Side-chain replacements in a nanobody directed at a PRC-barrel protein

The target was a PRC-barrel domain-containing protein from the bacterial candidate phyla, and the sequence used may represent a single domain of it. The binding site lay across its strands and adjoining loops.

The target sequence was: MLKSITEIGNSRVIDFDDSRILGKVTNWIINPEQRKISAFLIKPTGLFKTTLAVSTMDVIEYGPKLIIVKNESALVAPQEVVHLPKLIRQRYKVLGNPVVTQANKKLGTVSELLFETIDSTIQRIYVEPNFLGALKQPDLIISADKIIQITPQKIVVQNDDYAWQPTKTTAIAAH

The starting binder was a nanobody (VHH) of 113 residues: DVQLQASGGGSVQAGGSLRLSCVASQNNVILFYAGWYRQVPGSQRERVALILGLSTYYAGSVEGRFTISRDNAKNSIYLQMNNLKPEDSAVYYCRAFHGRFYWGQGTQVTVSS

This is the structural model for those sequences.
């Protein structure tokens, strides 16, 4: 099943064993080499003020604004998860980053990301064009297999004739 | 807010069947996380059956005898209870998550030996 990162980024975390709300998602951590969501950062409910993490490997189910884990043991300090502090420091956000082709043609900025819930792999990005004024293009949908590189500053995609063109209707609508 | 109304309880002899219904008060509610719980006086509520997305889960004591189902068009979940035992006697509650958890009012199930 494909899930929207912006929906999941506003999710509550629920304990399967005791059916309790454990906290809410405040961020997500991407591994650019694996092209996966590695973990969610969680603001826990109750007395704890410290950000915790849930590995995507510990998620049982994704629902509407909802993440299910087995129990509280799935919420851990980020430094207790191998490699997670490094991934956090590398700041591979993807959402809101510029998207360019290998030829440095600017396509826009990432407005949404879809991931596969079974293996947490990034499947698609949505790219909002960087247009000003009346000439507006619809969002591009770019399959993850066209992504060449994810960097902290930008997403590089294959040179391709991505699927929209300006039309005479767009020029007329500029009024 | 969602309000949940449970119904379908009653008295039955051991080996009998009952079907519980729980209706959400608001249209177009999708019940991704919904279930049935039961309680005898003096004990904690225990989860009997759970729908979680497309999956169902059962307490070991009811597996093979009880079936949970959902009708999204009617904003309802059901519990079909077969081969009832005196130990199944309890107040049954439905529960759902929609932004927060909601409980239904209880419906009494009484199984005579």
């Amino acid at each position: 099943m494909l899930k929207s990162i912006t929906e999941i980024g506003n999710s509550r975390v629920i304990d399967f064993d005791d059916s309790r709300i454990l906290g809410k998602v405040t961020n997500w951590i991407i591994n650019p080499e694996q092209r996966k969501i590695s973990a969610f950062l969680i603001k826990p409910t109750g007395l704890f003020k410290t950000t915790l993490a849930v590995s995507t490997m510990d998620v049982i189910e994704y629902g509407p604004k909802l993440i299910i884990v087995k129990n509280e043991s799935a919420l851990v300090a980020p430094q207790e998860v191998v490699h997670l502090p490094k991934l956090i420091r590398q700041r591979y956000k993807v959402l809101g980053n510029p998207v360019v082709t290998q030829a440095n043609k600017k396509l826009g900025t990432v407005s949404e990301l879809l991931f596969e819930t079974i293996d947490s792999t990034i499947q698609r990005i949505y790219v909002e064009p960087n247009f000003l004024g009346a000439l507006k293009q619809p969002d591009l949908i770019i399959s993850a297999d066209k992504i060449i590189q994810i960097t902290p500053q930008k997403i590089v995609v294959q040179n391709d004739d991505y699927a929209w063109q300006p039309t005479k209707t767009t020029a007329i609508a500029a009024h | 807010d969602v309000q949940l109304q449970a119904s379908g309880g009653g008295s039955v002899q051991a080996g009998g069947s009952l079907r519980l219904s729980c209706v959400a008060s608001q249209n177009n509610v999708i019940l991704f996380y919904a279930g049935w719980y039961r309680q005898v006086p003096g004990s904690q509520r225990e989860r009997v059956a759970l729908i979680l997305g497309l999956s169902t889960y059962y307490a070991g004591s009811v597996e093979g005898r009880f079936t949970i189902s959902r009708d999204n068009a009617k904003n309802s979940i059901y519990l079909q209870m077969n081969n009832l035992k005196p130990e199944d006697s309890a107040v049954y509650y439905c529960r759902a998550f929609h932004g927060r958890f909601y409980w239904g009012q209880g419906t009494q199930v009484t199984v005579s030996s």

Residues were numbered sequentially along each chain, not by an antibody convention. On the target, the site comprised the strand residues R12, I14, D15, S19, R20, I21, I60, E61, Y62, G63, L66 and I68, and the loop residues M1, F16, D17, D18 and P64. All structures and effects on binding were computed, and none was measured. Each candidate was built from and compared with the best design so far, termed the template.

The first candidate combined F32S in CDR1 with F101T in CDR3, and its predicted binding was much weaker. In the template, binder F32 rested against target P64, while binder F101 covered target I14, S19 and I21. With small polar side chains in place of both rings, the complex could not be modelled reliably. Lost hydrophobic contact was a likely cause, although either replacement could have been responsible.

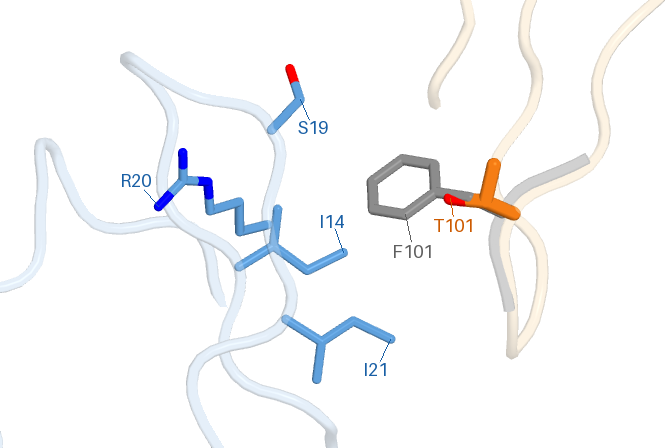
F101T near target I14, S19, R20 and I21, with the variant laid onto the earlier pose; in the close-ups the old side chain is gray, the new one orange and target residues blue. Only one of the repeated predictions is pictured each time, with dashes for its possible hydrogen bonds; a bond that most other predictions lack is treated as absent in the text.

Y33F in CDR1 together with G53R in CDR2 left predicted binding essentially unchanged. Binder F33 kept the tyrosine's contacts with target I14 and I68 and still touched S19, but could not hydrogen-bond to it. Where glycine had made no steady contact, binder R53 reached target M1 and engaged E61 through a salt bridge and a backbone hydrogen bond. Gains and losses may have cancelled, and the template was retained.

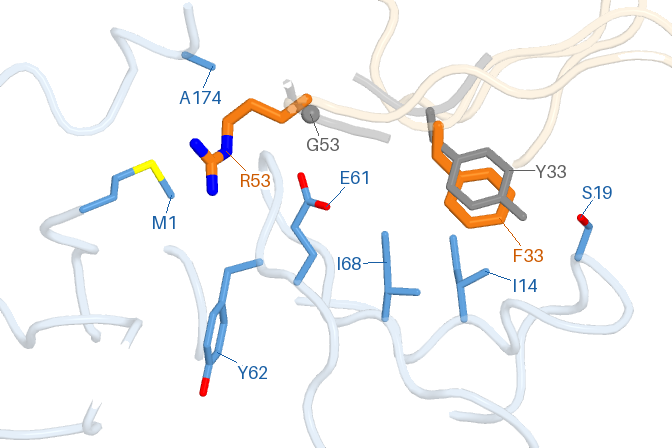
Y33F and G53R, with target M1, I14, S19, E61, Y62, I68 and A174.

At the same positions, Y33S with G53H was strongly disfavored by the calculation. No dependable binding mode emerged. Serine retained a hydroxyl but lacked the ring that had lain against target I14 and I68, which suggested that the ring mattered more, though the histidine might also have interfered.

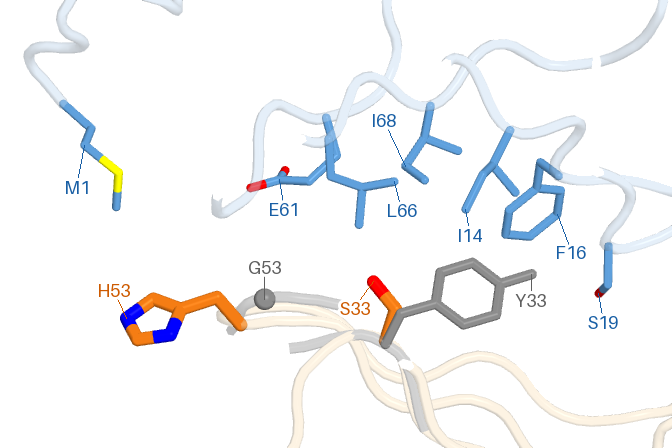
Y33S and G53H laid onto the earlier pose, with target M1, I14, F16, S19, E61, L66 and I68.

Pairing Y57A in CDR2 with F97Y in CDR3 was expected to reduce affinity greatly. Binder Y57 had contacted target F16, and binder F97 had sat among target R12, I14, I21 and L66. The candidate's placement was uncertain, perhaps because alanine removed an aromatic contact, or because the added hydroxyl suited those largely nonpolar surroundings poorly.

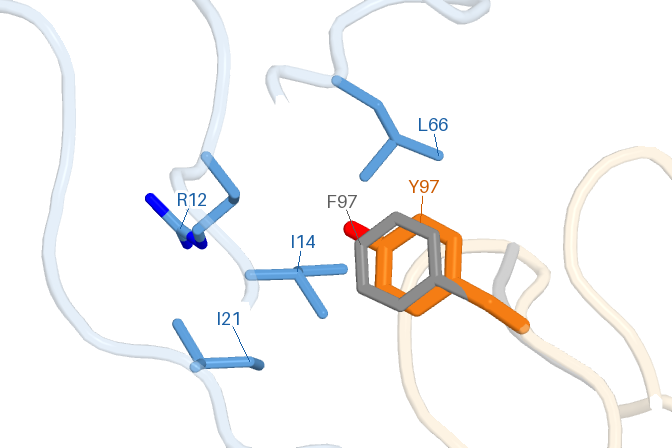
F97Y, with target R12, I14, I21 and L66.

For Y33H with the CDR2 replacement L52R, predicted binding was sharply reduced. Binder L52 had lain against target F16, E61 and I68, next to the surface covered by binder Y33. Both replacements brought polarity to this mostly hydrophobic patch. Although arginine could in principle pair with target E61, the model found no convincing arrangement.

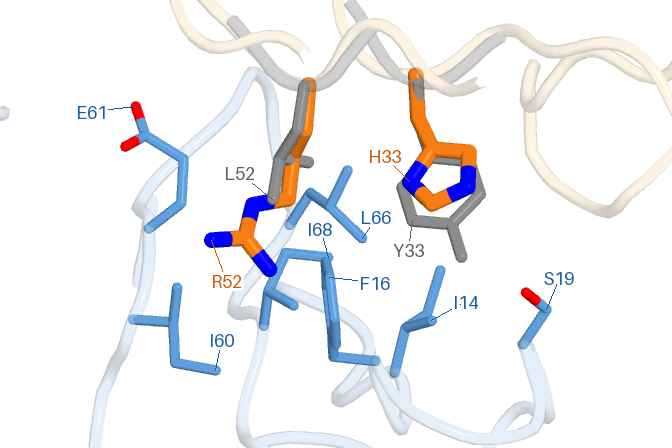
L52R and Y33H laid onto the earlier pose, with target I14, F16, S19, I60, E61, L66 and I68.

Y57L and F97Q together gave far weaker predicted binding. Leucine kept the binder nonpolar opposite target F16, but glutamine offered a flexible amide where a ring had met target I14, I21 and L66. No reliable complex was obtained, and the two effects could not be separated.

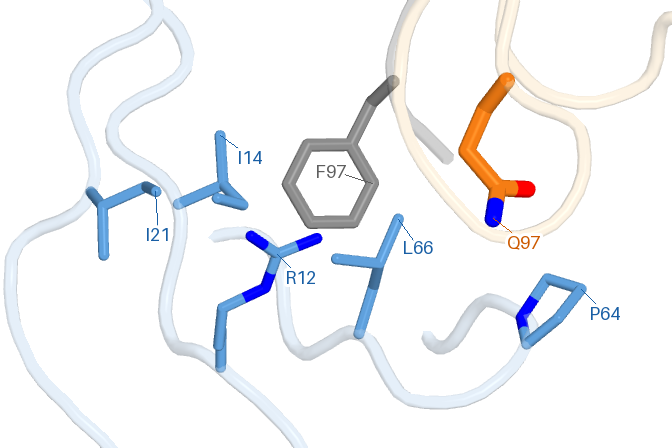
F97Q, with target R12, I14, I21, P64 and L66.

The single replacement L50Y in CDR2 was heavily disfavored by the calculation. Binder L50 had contacted target F16, and with tyrosine the nanobody could no longer be placed with confidence. The space beside F16 was probably too confined for the larger ring.

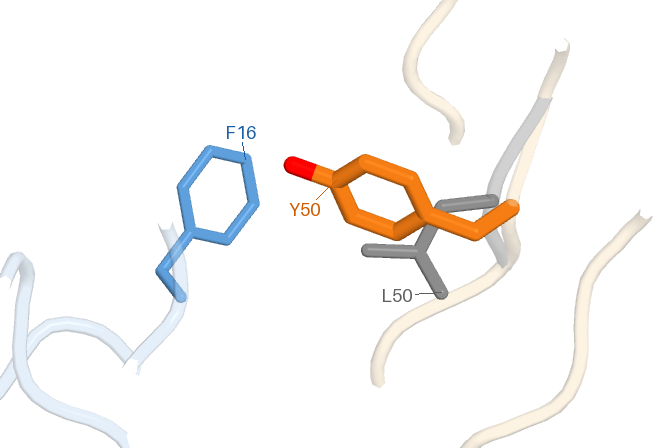
L50Y laid onto the earlier pose, with target F16.

Predicted binding also fell steeply when Y33N was combined with Y57W. Asparagine withdrew the binder's aromatic surface from target I14 and I68, while tryptophan added bulk opposite target F16. Either might have accounted for the lack of a well-defined complex.

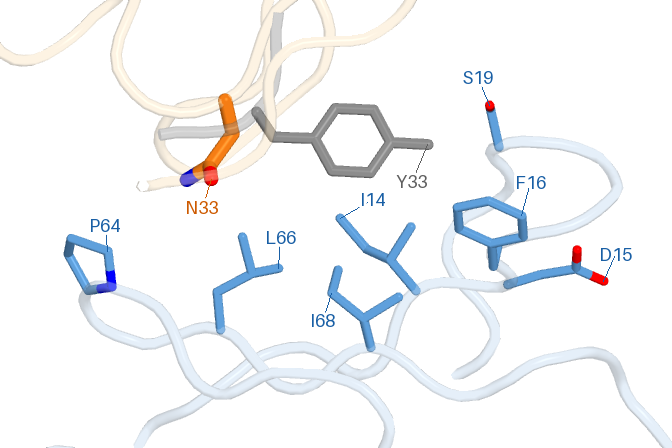
Y33N laid onto the earlier pose, with target I14, D15, F16, S19, P64, L66 and I68.

L52I alone was expected to enhance affinity greatly. Binder I52 touched target F16, E61 and I68, just as leucine had, and binder Y33 gained a contact with target L66. Isoleucine is equally large but branches closer to the backbone, which may have fitted the patch better and settled the neighboring ring. The contacts explained little of so large an effect. This candidate became the template.

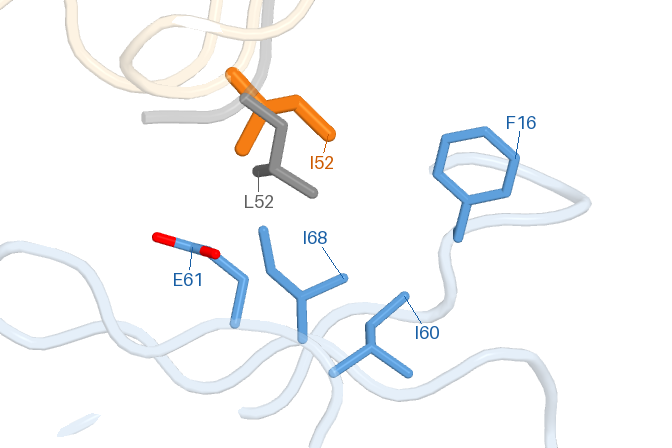
L52I, with target F16, I60, E61 and I68.

With L50R and Y57R, predicted binding was much reduced. Both binder positions had presented hydrophobic surface to target F16, and no trustworthy complex formed with the arginines. The nearby acidic target residue D17 apparently did not compensate for surrounding that ring with charge.

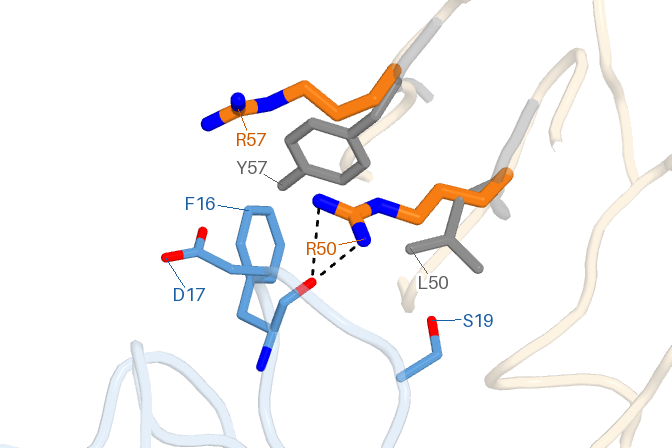
L50R and Y57R, with target F16, D17 and S19.

Y33F was next combined with R100G in CDR3, and predicted binding was improved. Binder F33 maintained contact with target I14, L66 and I68 and lay against S19, although the hydrogen bonds to S19 from binder position 33 and framework residue Y37 were lost. Binder position 100 only grazed target I21 before and after. A more hydrophobic ring or a more flexible loop might have helped, but the contacts did not show which. Both replacements were carried forward.

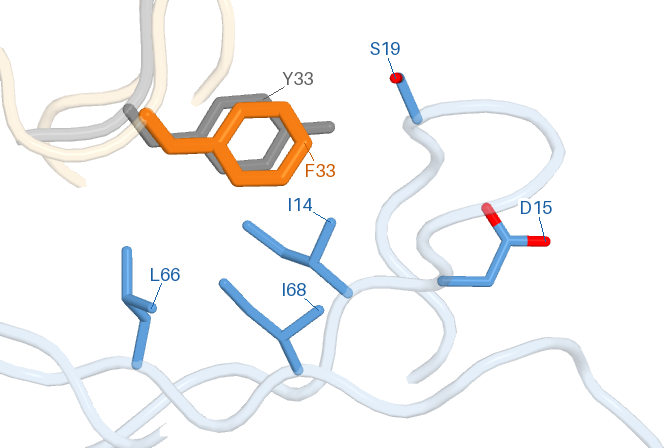
Y33F, with target I14, D15, S19, L66 and I68.

F97I made predicted binding far weaker. Binder F97 had spanned target R12, I14, I21 and L66, whereas isoleucine reached only L66. Binder I30 also lost target P64, and a new contact between binder F33 and target F16 did not make up the difference. Hydrophobicity alone thus seemed insufficient at position 97, where the reach of the ring appeared necessary.

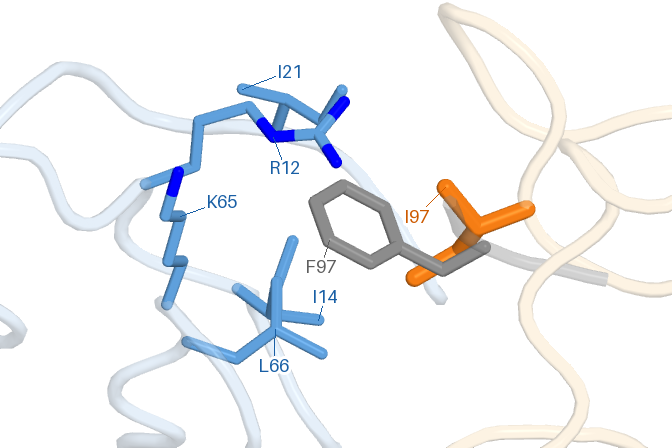
F97I, with target R12, I14, I21, K65 and L66.

The calculation strongly disfavored F101V. In the template, binder F101 extended over target I14, S19, R20 and I21, and with valine no credible binding mode remained. The short, branched side chain presumably could not cover the same surface.

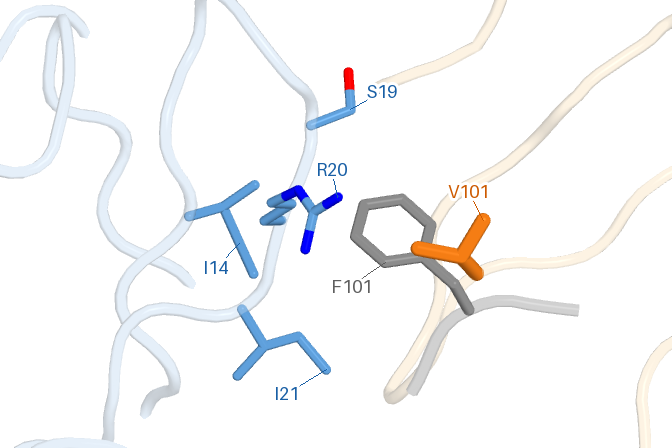
F101V, with target I14, S19, R20 and I21.

L50I with F101G was expected to reduce affinity. Binder I50 made only marginal contact with target F16, as did binder G101 with target I21. Binder F97 gained target S19 but lost R12, and binder Y37 recovered its hydrogen bond to S19. This adjustment may have softened the loss, but the contacts did not establish why glycine in this pair fared less poorly than valine alone.

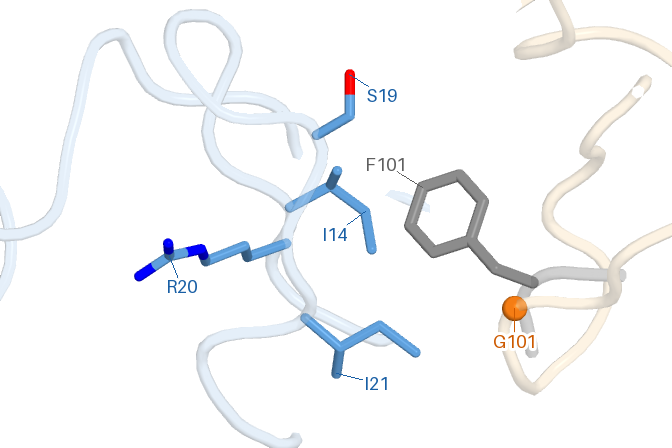
F101G, with target I14, S19, R20 and I21.

After F32Y, predicted binding was about the same. Binder F32 had by then come to touch target E61, Y62, G63, P64 and L66. Tyrosine still lay against E61, G63 and P64 and added hydrogen bonds to E61 and the Y62 backbone, but gave up L66. Polar gains seemed to offset the lost packing, and the template kept phenylalanine.

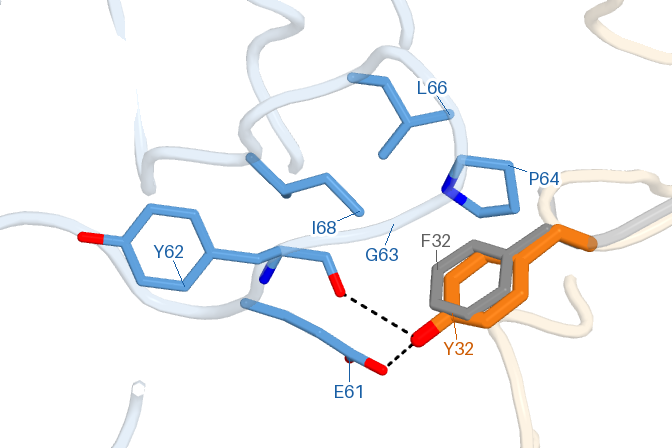
F32Y, with target E61, Y62, G63, P64, L66 and I68.

G53P in CDR2 together with R95K in CDR3 gave stronger predicted binding. Unlike glycine, binder P53 made a steady contact, with target G63. Binder K95 preserved the arginine's hydrogen bond to the target S19 backbone and also packed against that residue. Elsewhere, binder F33 gained target F16, binder I52 met E61, and binder Y37 again bonded to S19, while binder I30 lost P64 and binder F32 lost E61 and Y62. Proline may have stiffened the loop, and lysine may have fitted more closely, but neither was tested alone. Both entered the template.

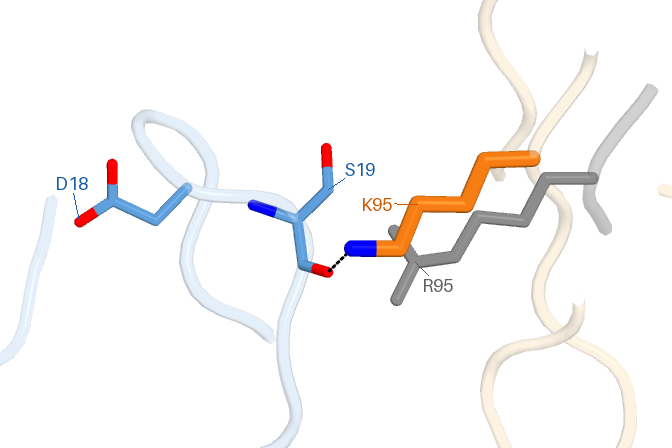
R95K, with target D18 and S19.

F33S on its own greatly reduced predicted binding. Binder F33 had lain against target I14, F16, S19 and I68, whereas serine formed a hydrogen bond to target E61 in a different binding orientation. This supported the inference that the ring at position 33 helped hold the nanobody on the hydrophobic patch.

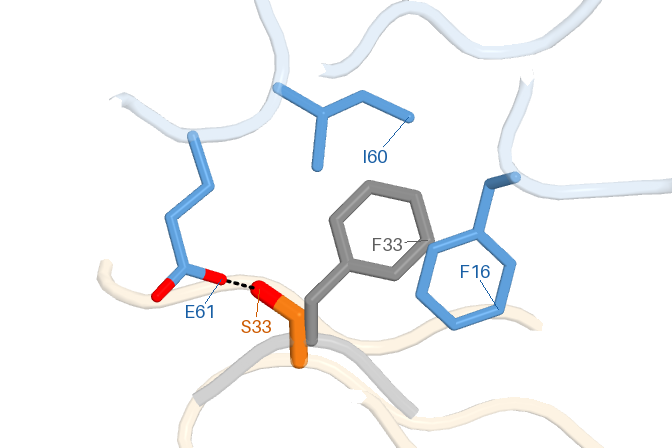
F33S with the old binder laid onto the new pose, showing target F16, I60 and E61.

The best design overall carried Y33F, L52I, G53P, R95K and R100G. Its interface was modelled with confidence, and its predicted binding was much stronger than that of the starting nanobody.

Its sequence was: DVQLQASGGGSVQAGGSLRLSCVASQNNVILFFAGWYRQVPGSQRERVALIIPLSTYYAGSVEGRFTISRDNAKNSIYLQMNNLKPEDSAVYYCKAFHGGFYWGQGTQVTVSS

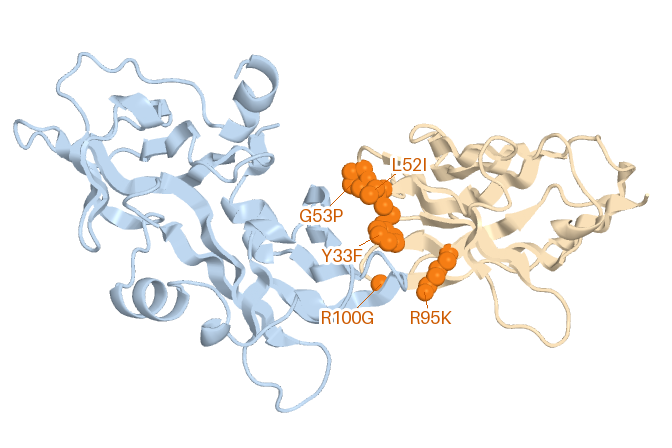
The final complex, with the target pale blue, the binder pale orange and side chains that differ from the start as orange spheres.

Taken together, the predictions favored aromatic cover for the hydrophobic surface formed by target I14, F16, I21, L66 and I68. Phenylalanine was preferred at binder positions 97 and 101, and phenylalanine or tyrosine suited position 33, as well as position 32 beside target P64. The calculation favored compact aliphatic residues at binder positions 50 and 52, leucine against target F16 and isoleucine against E61 and I68. Binder Y57 also contacted F16, although its contribution was never isolated.

Polar contacts bordered this surface in the best model. Binder Y37, R47 and K95 hydrogen-bonded to target S19, R47 also to the F16 backbone, binder L54 and S55 to target E61, and the backbone of binder G99 to target R12. Binder P53 and G100 were favored, but only as members of pairs. The predictions argued against shrinking the rings at positions 33, 97 and 101, placing a ring at position 50, or introducing charge around target F16, and extra polar contacts with target E61 brought no evident gain.